The target is bacterial holo-[acyl-carrier-protein] synthase.

Target sequence: MSTHKIKKPGIMVAGIGVDIVSVQRIRKLSEKWPLHFGNKIFTDAEIEYCTSKTGSAVFQSFAVRFAAKEAFKKALTAAGKNLFLNWKDVWVAHSKDDVPVLQFSNRLKNETAHWRFHVSLSHESTVAVAVVLIETKD

Starting nanobody, numbered sequentially along the chain: EVQLVESGGGLVQAGGSLRLSCAASGSISNTLVMRWYRQAPGKQRELVASIFSGGSTNYVDSVKGRFTISRDNAENTLYLQMNSLKPEDTAVYYCWDVPLKNVDVTYWGQGTQVTVSS

The two are predicted to dock like this:
């Protein structure tokens, strides 16, 4: 069979990952192990953002960022990448329009530069969810 | 579980220096982040500086290079060294420890007044 008429693919989904996290579990871990759990997993920027909230929103914000890191790992696996990841190699930040975006450590920037990443976050008092979608760049 | 009391404010001329202290009733070595805030008359309270458990710091742009946040775990004390003070630094200054065990309870103390005259 001839392949000369195969169209060049445009923007394609390379992988998708989703993760759901219990807010209560994150609260318990954070209260029991603030340095080991909190400081090991979250960047200073994430800690600054989450701890600027009040009440349960603190732990909802931590939980959804934990979910985002897990969803990112799952999306990479779905895209066929088996990268060694530290917790602080990927984090949630906000664009100038206050939209959540993923940022990466220098260690990962070259390995992720050929893709576009999208993140969506949602949380309530009991659960947090994050979705990460990886697109090919055109 | 940790009570924080601010001190060290006062009246100072522009260009001068002050060192604010925040005394803690319990150990501060097990906190994720400690902060200084300030509130000028008629304005909202704003974050001035943060120090994280790993020792890194962050500052609002208007005080970078002039203010230094530090802590002494042995003395259970948070500090704010303020140099090259300007009239716009006039405010009540508050310290804050993030109380992960009781985040539903928010306590703001009396703070310490800093007044910078021109």
């Amino acid at each position: 069979m001839s392949t000369h008429k195969i169209k060049k693919p445009g923007i394609m989904v390379a992988g998708i990952g989703v993760d759901i996290v219990s807010v209560q579990r994150i609260r318990k871990l954070s209260e029991k192990w603030p340095l080991h759990f909190g400081n090991k997993i979250f960047t200073d920027a994430e800690i600054e953002y989450c701890t600027s909230k009040t009440g349960s929103a603190v732990f909802q914000s931590f939980a959804v960022r934990f979910a985002a890191k897990e969803a990112f790992k799952k999306a990479l696996t779905a895209a066929g990448k088996n990268l060694f990841l530290n917790w602080k190699d990927v984090w949630v930040a906000h664009s100038k329009d206050d939209v959540p975006v993923l940022q990466f450590s220098n260690r990962l920037k070259n390995e992720t530069a050929h893709w576009r990443f999208h993140v969506s976050l949602s949380h309530e008092s009991t659960v947090a969810v994050a979705v990460v979608l990886i697109e090919t760049k055109d | 579980e940790v009570q924080l009391v601010e001190s060290g404010g006062g009246l100072v001329q522009a260009g001068g220096s002050l060192r604010l202290s925040c005394a803690a009733s319990g150990s501060i070595s097990n906190t994720l982040v400690m902060r200084w805030y300030r509130q000028a008359p008629g304005k909202q309270r704003e974050l001035v500086a943060s120090i994280f458990s790993g020792g890194s710091t962050n500052y609002v742009d208007s005080v970078k290079g002039r203010f230094t946040i530090s802590r002494d775990n042995a003395e259970n004390t948070l500090y704010l060294q303020m140099n090259s003070l300007k009239p716009e630094d006039t405010a009540v200054y508050y310290c804050w420890d993030v109380p992960l065990k009781n985040v539903d309870v928010t306590y703001w103390g009396q703070g310490t007044q800093v007044t910078v005259s021109s």

Every structure and binding effect described here is a computed prediction, not a measurement.

## Step 1: R35K

Q: The binder's R35, in CDR1, hydrogen-bonds to target E48 and T51 and forms a salt bridge with E48. Does R35K weaken the interaction?

A: No, it is predicted to tighten, and R35K enters the baseline. Lysine keeps the hydrogen bonds to T51 but loses E48 in this model, while binder L100 gains target S30. These contacts do not clearly explain the gain.

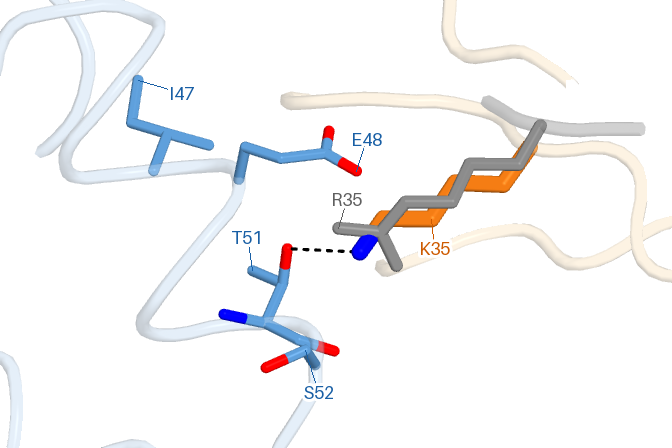
R35K beside target I47, E48, T51 and S52, with the old side chain gray, the new one orange and target residues blue. Dashes in these pictures mark polar contacts in a single prediction; a bond that most other predictions lack is treated as absent in the text.

## Step 2: S50Q

Q: In CDR2, the binder's S50 hydrogen-bonds to target E48. Is S50Q worth making?

A: Probably not; binding is predicted to fall. Glutamine keeps the bond and also rests against E48, but its extra length may fit poorly where serine already reaches.

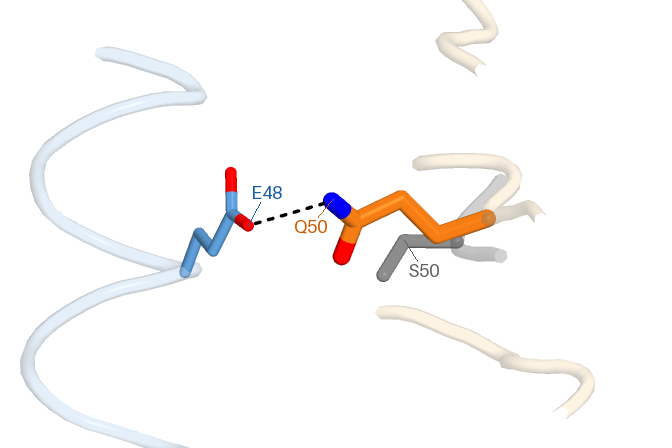
S50Q beside target E48.

## Step 3: F52W

Q: The binder's F52, in CDR2, lies against D44, I47 and E48 on a target helix. Does F52W compromise binding relative to the baseline?

A: Yes, severely, according to the prediction. The binder no longer has a reliable placement, perhaps because the larger ring system cannot fit against this helix.

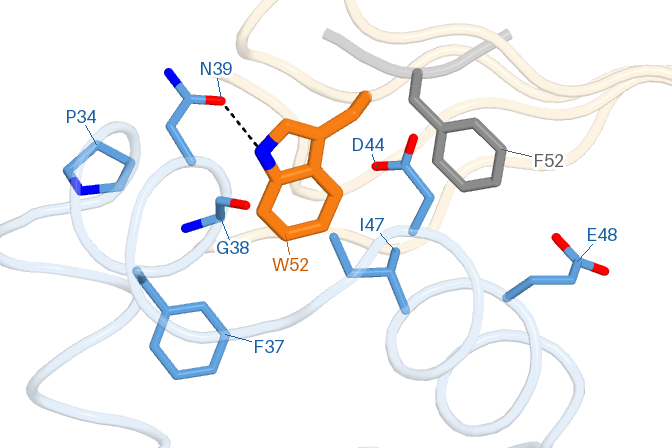
F52W with target residues including D44, I47 and E48.

## Step 4: F52Q

Q: Does replacing that same ring on target D44, I47 and E48 with glutamine, F52Q, weaken the interaction?

A: Yes, the modelled interaction weakens. Glutamine touches D44 and I47 and hydrogen-bonds to the D44 backbone, but it leaves E48, and binder V33 loses I47. A polar contact seems a poor substitute for a well-fitted ring.

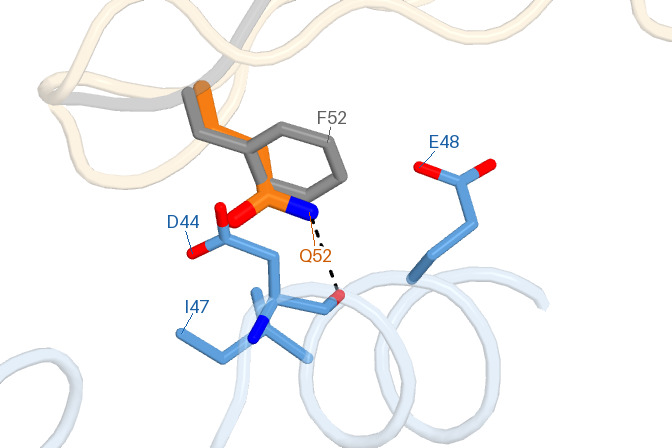
F52Q beside target D44, I47 and E48.

## Step 5: N30F

Q: The binder's N30, in CDR1, only grazes target L35. Is N30F worthwhile?

A: Probably not; weaker binding is expected. Phenylalanine hardly reaches L35 either, so it may simply leave a greasy ring exposed. New contacts elsewhere do not compensate.

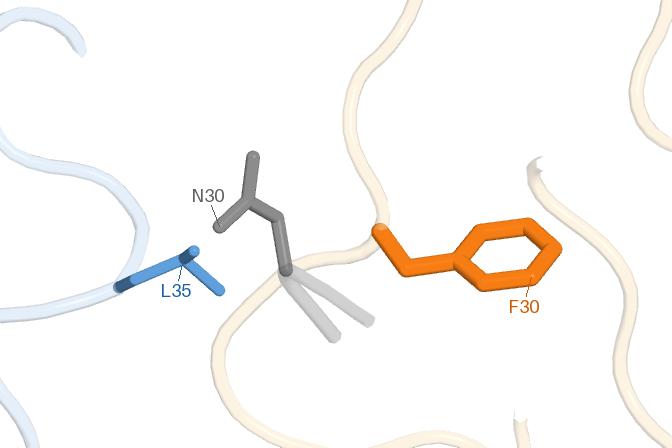
N30F near target L35.

## Step 6: L32Y

Q: In CDR1, the binder's L32 nestles against target G38, N39 and I47. Does L32Y compromise binding?

A: Yes, the predicted loss is large. Tyrosine hydrogen-bonds to target S30 and the G38 backbone and touches L35 and F62, but abandons N39 and I47. Binder L100 also loses target S30. Leucine's compact, nonpolar fit appears to matter more than added bonds.

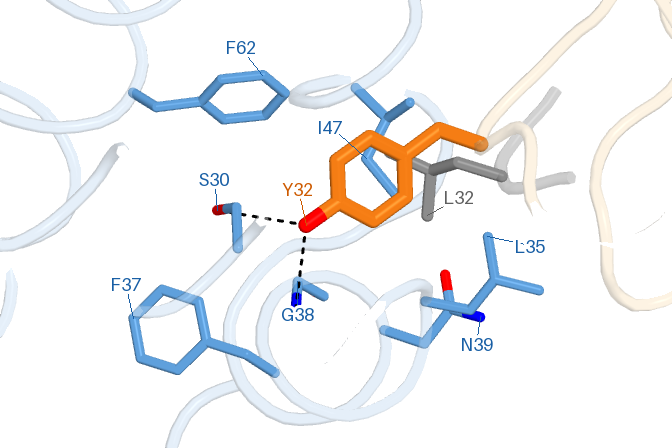
L32Y among target S30, L35, G38, N39, I47 and F62.

## Step 7: T31D

Q: The binder's T31, in CDR1, has only glancing contact with target L35. Does T31D weaken the interaction?

A: No, it is predicted to be essentially unaffected, and the baseline keeps T31. Aspartate stays just as peripheral, so its charge probably has little to act on.

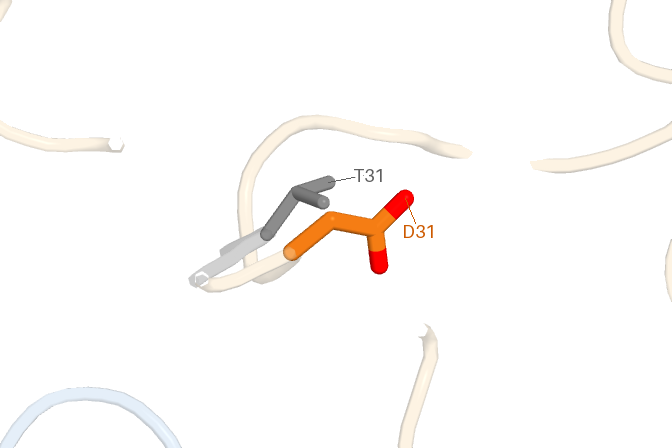
T31D, with no target residue close enough to draw.

## Step 8: L32K

Q: Consider L32K, at the binder leucine that meets target G38, N39 and I47. Is it worth it?

A: Probably not; computed binding drops sharply. No dependable arrangement of the complex emerges. A likely reason is the cost of burying a charge where a nonpolar side chain fits.

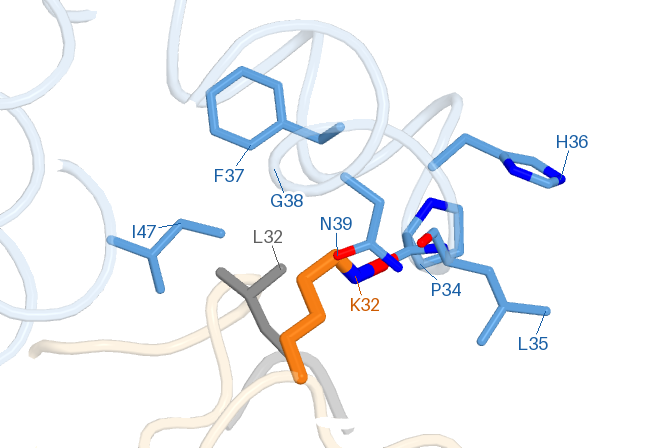
L32K with target residues including P34, G38, N39 and I47.

## Step 9: K35S

Q: The binder's K35 hydrogen-bonds to target T51, including its backbone. Does K35S compromise binding relative to the baseline?

A: Yes, heavily, in the prediction. Serine makes no lasting contact with the target. It probably lacks the reach that lysine and arginine share, as well as their positive charge near target E48.

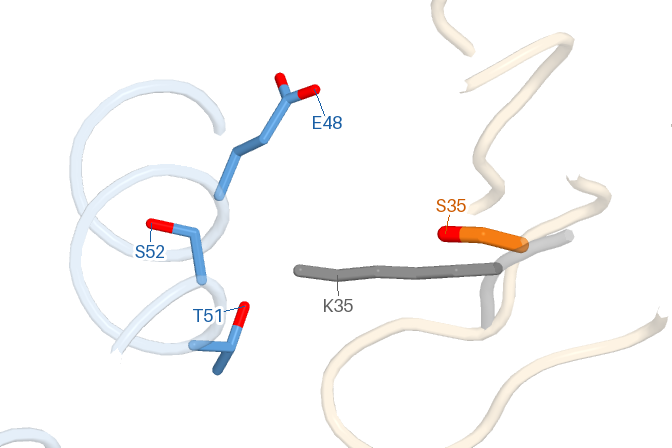
K35S near target E48, T51 and S52.

## Step 10: S50Y

Q: Does S50Y, at the binder serine that hydrogen-bonds to target E48, weaken the interaction?

A: Yes, it is predicted to weaken greatly, and the binder's position becomes uncertain. Together with S50Q, this suggests that there is room only for a small side chain.

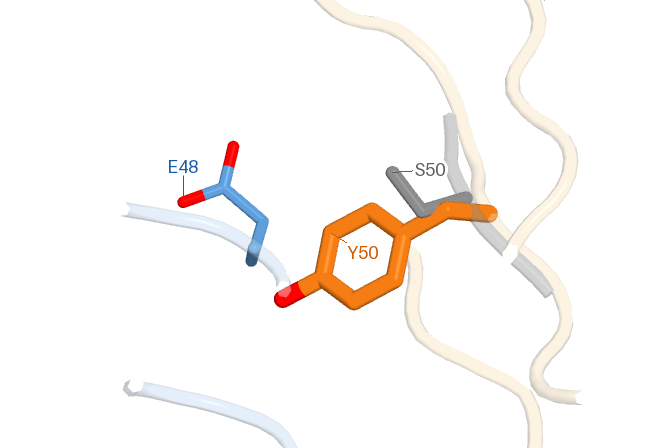
S50Y beside target E48.

## Step 11: N30P

Q: Binder N30 just brushes target L35. Is N30P worth trying?

A: Probably not; binding is predicted to decline. Proline does settle against L35, but it may constrain CDR1 unfavorably. Neither nonpolar replacement tried here improves on asparagine.

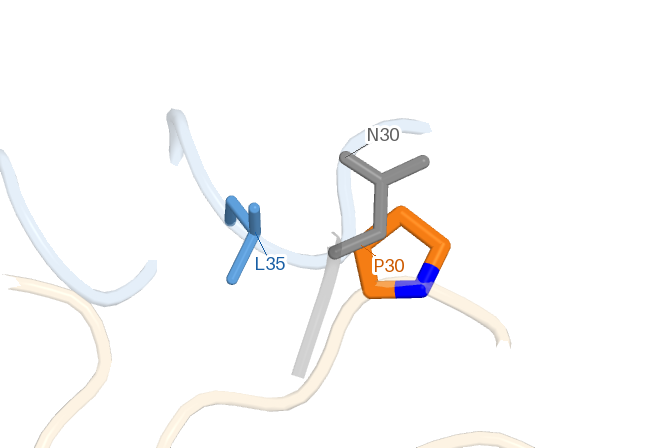
N30P beside target L35.

## Step 12: N58S

Q: In CDR2, the binder's N58 lies at the edge of contact with target E48. Does N58S compromise binding?

A: No, it roughly matches the baseline in the prediction and is not kept. Serine hydrogen-bonds to E48, and binder K35 and L47 gain contacts there too. Another bond may add little at a glutamate that binder S50 already engages.

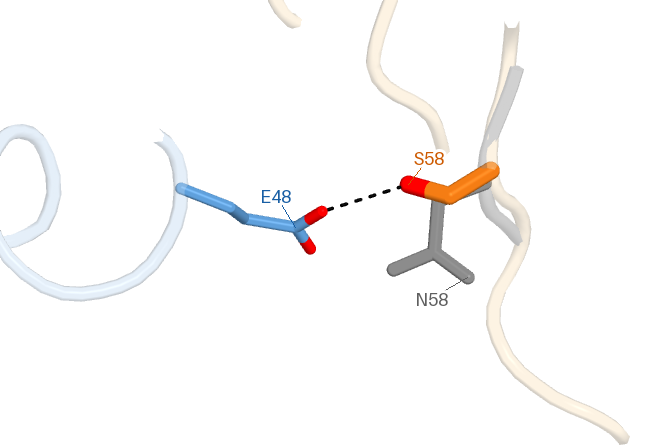
N58S beside target E48.

## Step 13: T31S

Q: Binder T31 scarcely meets target L35. Does T31S weaken the interaction?

A: No, the modelled interaction tightens, and T31S joins the baseline. Serine stays peripheral, but CDR3 contacts shift: binder P99 gains target P34, V103 gains target V58, and L100 loses target S30 and F59. The benefit may be indirect, and its cause is unclear.

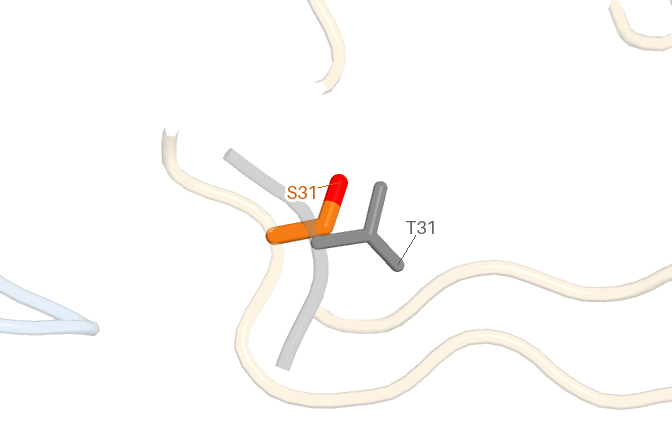
T31S, with no target residue near enough to show.

## Step 14: V98F

Q: The binder's V98, in CDR3, rests on target T51. Is V98F worth making?

A: Probably, yes. A gain in binding is predicted, and V98F is carried forward. Phenylalanine keeps T51 and extends to target S30, F59 and F62, while binder W96 also meets T51. The ring appears to fill an aromatic-lined space beyond valine's reach.

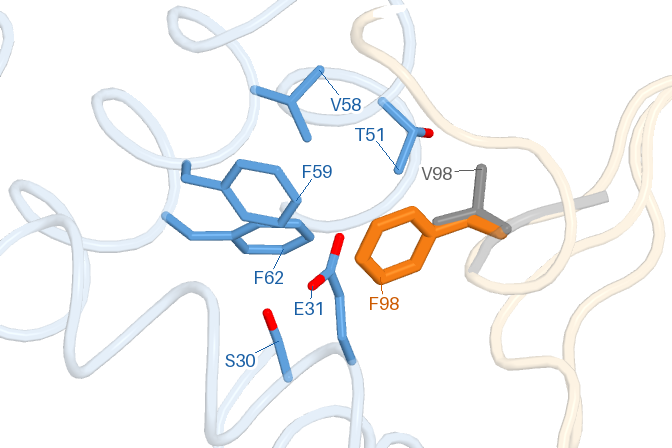
V98F among target S30, T51, F59 and F62.

## Step 15: F98I

Q: Binder F98 now spans target S30, T51, F59 and F62. Does F98I compromise binding relative to the baseline?

A: Yes, by a large predicted margin. Isoleucine holds no steady contact, and binder L32 moves from target P34, G38 and N39 to F37 and F62. Being nonpolar is evidently not enough; the ring's reach and flat shape probably matter.

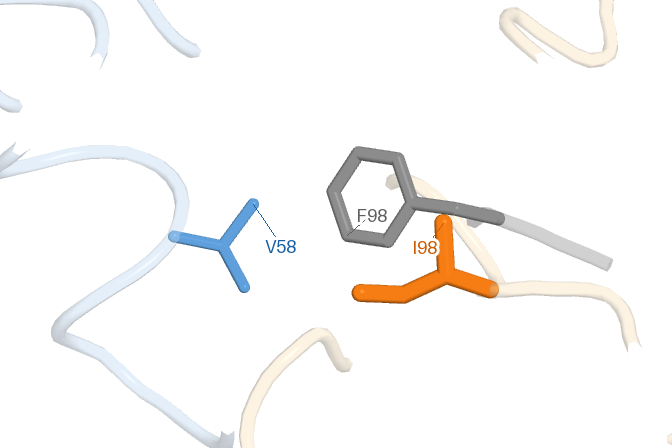
F98I near target V58, with the old binder laid onto the new pose.

## Step 16: V103Q

Q: In CDR3, binder V103 touches target G55, V58 and F59, and its backbone hydrogen-bonds to that of G55, in a loop. Does V103Q weaken the interaction?

A: Yes, the computed interaction is weaker. Glutamine keeps F59, touches target R27 and hydrogen-bonds to target S30, but gives up G55 and V58. Binder L32 and F98 also lose some partners. A short nonpolar side chain probably seats the backbone better.

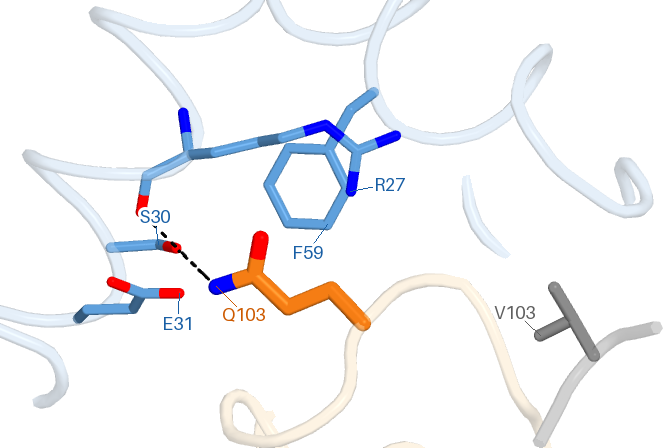
V103Q near target R27, S30 and F59, with the old binder laid onto the new pose.

## Step 17: S56N

Q: The binder's S56, in CDR2, hydrogen-bonds to target D44. Is S56N worthwhile?

A: Not for binding; little change is expected, and the baseline keeps serine. Asparagine bonds to D44 as well, so either small donor seems to serve.

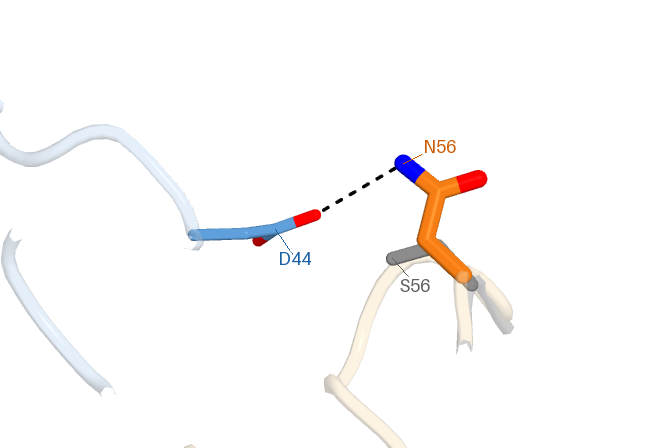
S56N beside target D44.

## Step 18: F98N

Q: Does F98N, replacing the binder ring that contacts target S30, T51, F59 and F62, compromise binding?

A: Yes, the predicted loss is large. Asparagine only skims T51, binder L32 loses target P34 and N39, and binder P99 loses P34. A small polar residue probably leaves the aromatic space unfilled and loosens neighboring contacts.

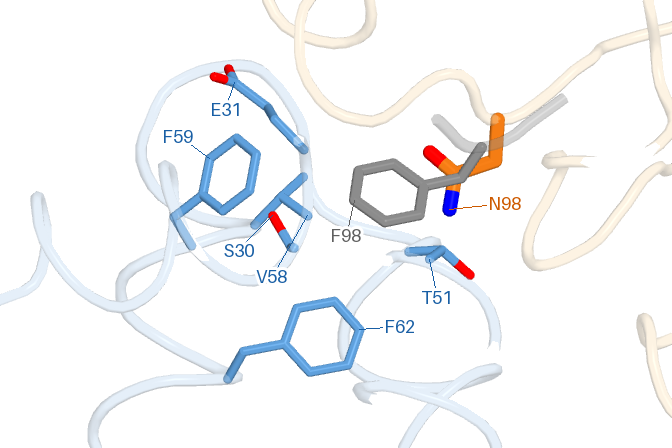
F98N with target S30, T51, F59 and F62.

## What the predictions favor

The best design combines T31S, R35K and V98F. It has a confidently modelled interface and is predicted to bind far better than the start.

Final sequence: EVQLVESGGGLVQAGGSLRLSCAASGSISNSLVMKWYRQAPGKQRELVASIFSGGSTNYVDSVKGRFTISRDNAENTLYLQMNSLKPEDTAVYYCWDFPLKNVDVTYWGQGTQVTVSS

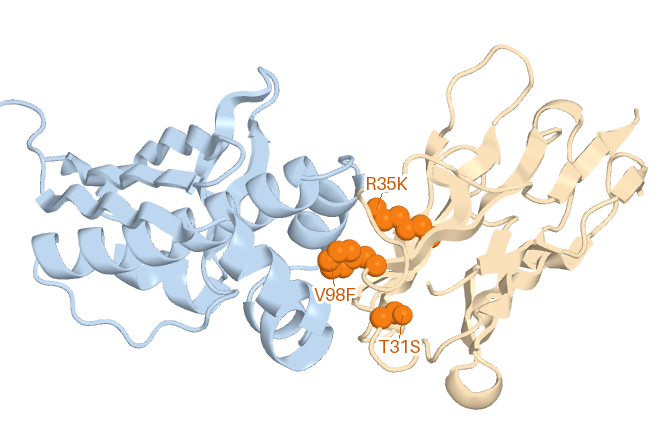
The final complex, with the target pale blue, the binder pale orange and side chains that differ from the start as orange spheres.

The predictions favor closely fitted nonpolar side chains on this mostly helical surface: binder F98 against target F59 and F62, L32 against target P34, G38, N39 and I47, and F52 along target D44, I47 and E48. Binder V103 suits the patch at target G55, V58 and F59.

Polar contacts complete the interface. Binder position 35 favors a long, positive side chain, preferably lysine, which in the final model reaches both target T51 and E48. Small donors suit binder position 50, facing target E48, and position 56, facing target D44. At the edge, serine is preferred at binder position 31 and asparagine at 30. The salt bridge from binder D104 to target R27 is present at both start and finish, though no replacement tests it.

The predictions argue against extra bulk at binder positions 32, 50 and 52, a charge at 32, a short side chain at 35, glutamine at 52 or 103, and removing the ring at 98. For this target, a new hydrogen bond is not expected to make up for a poorer fit.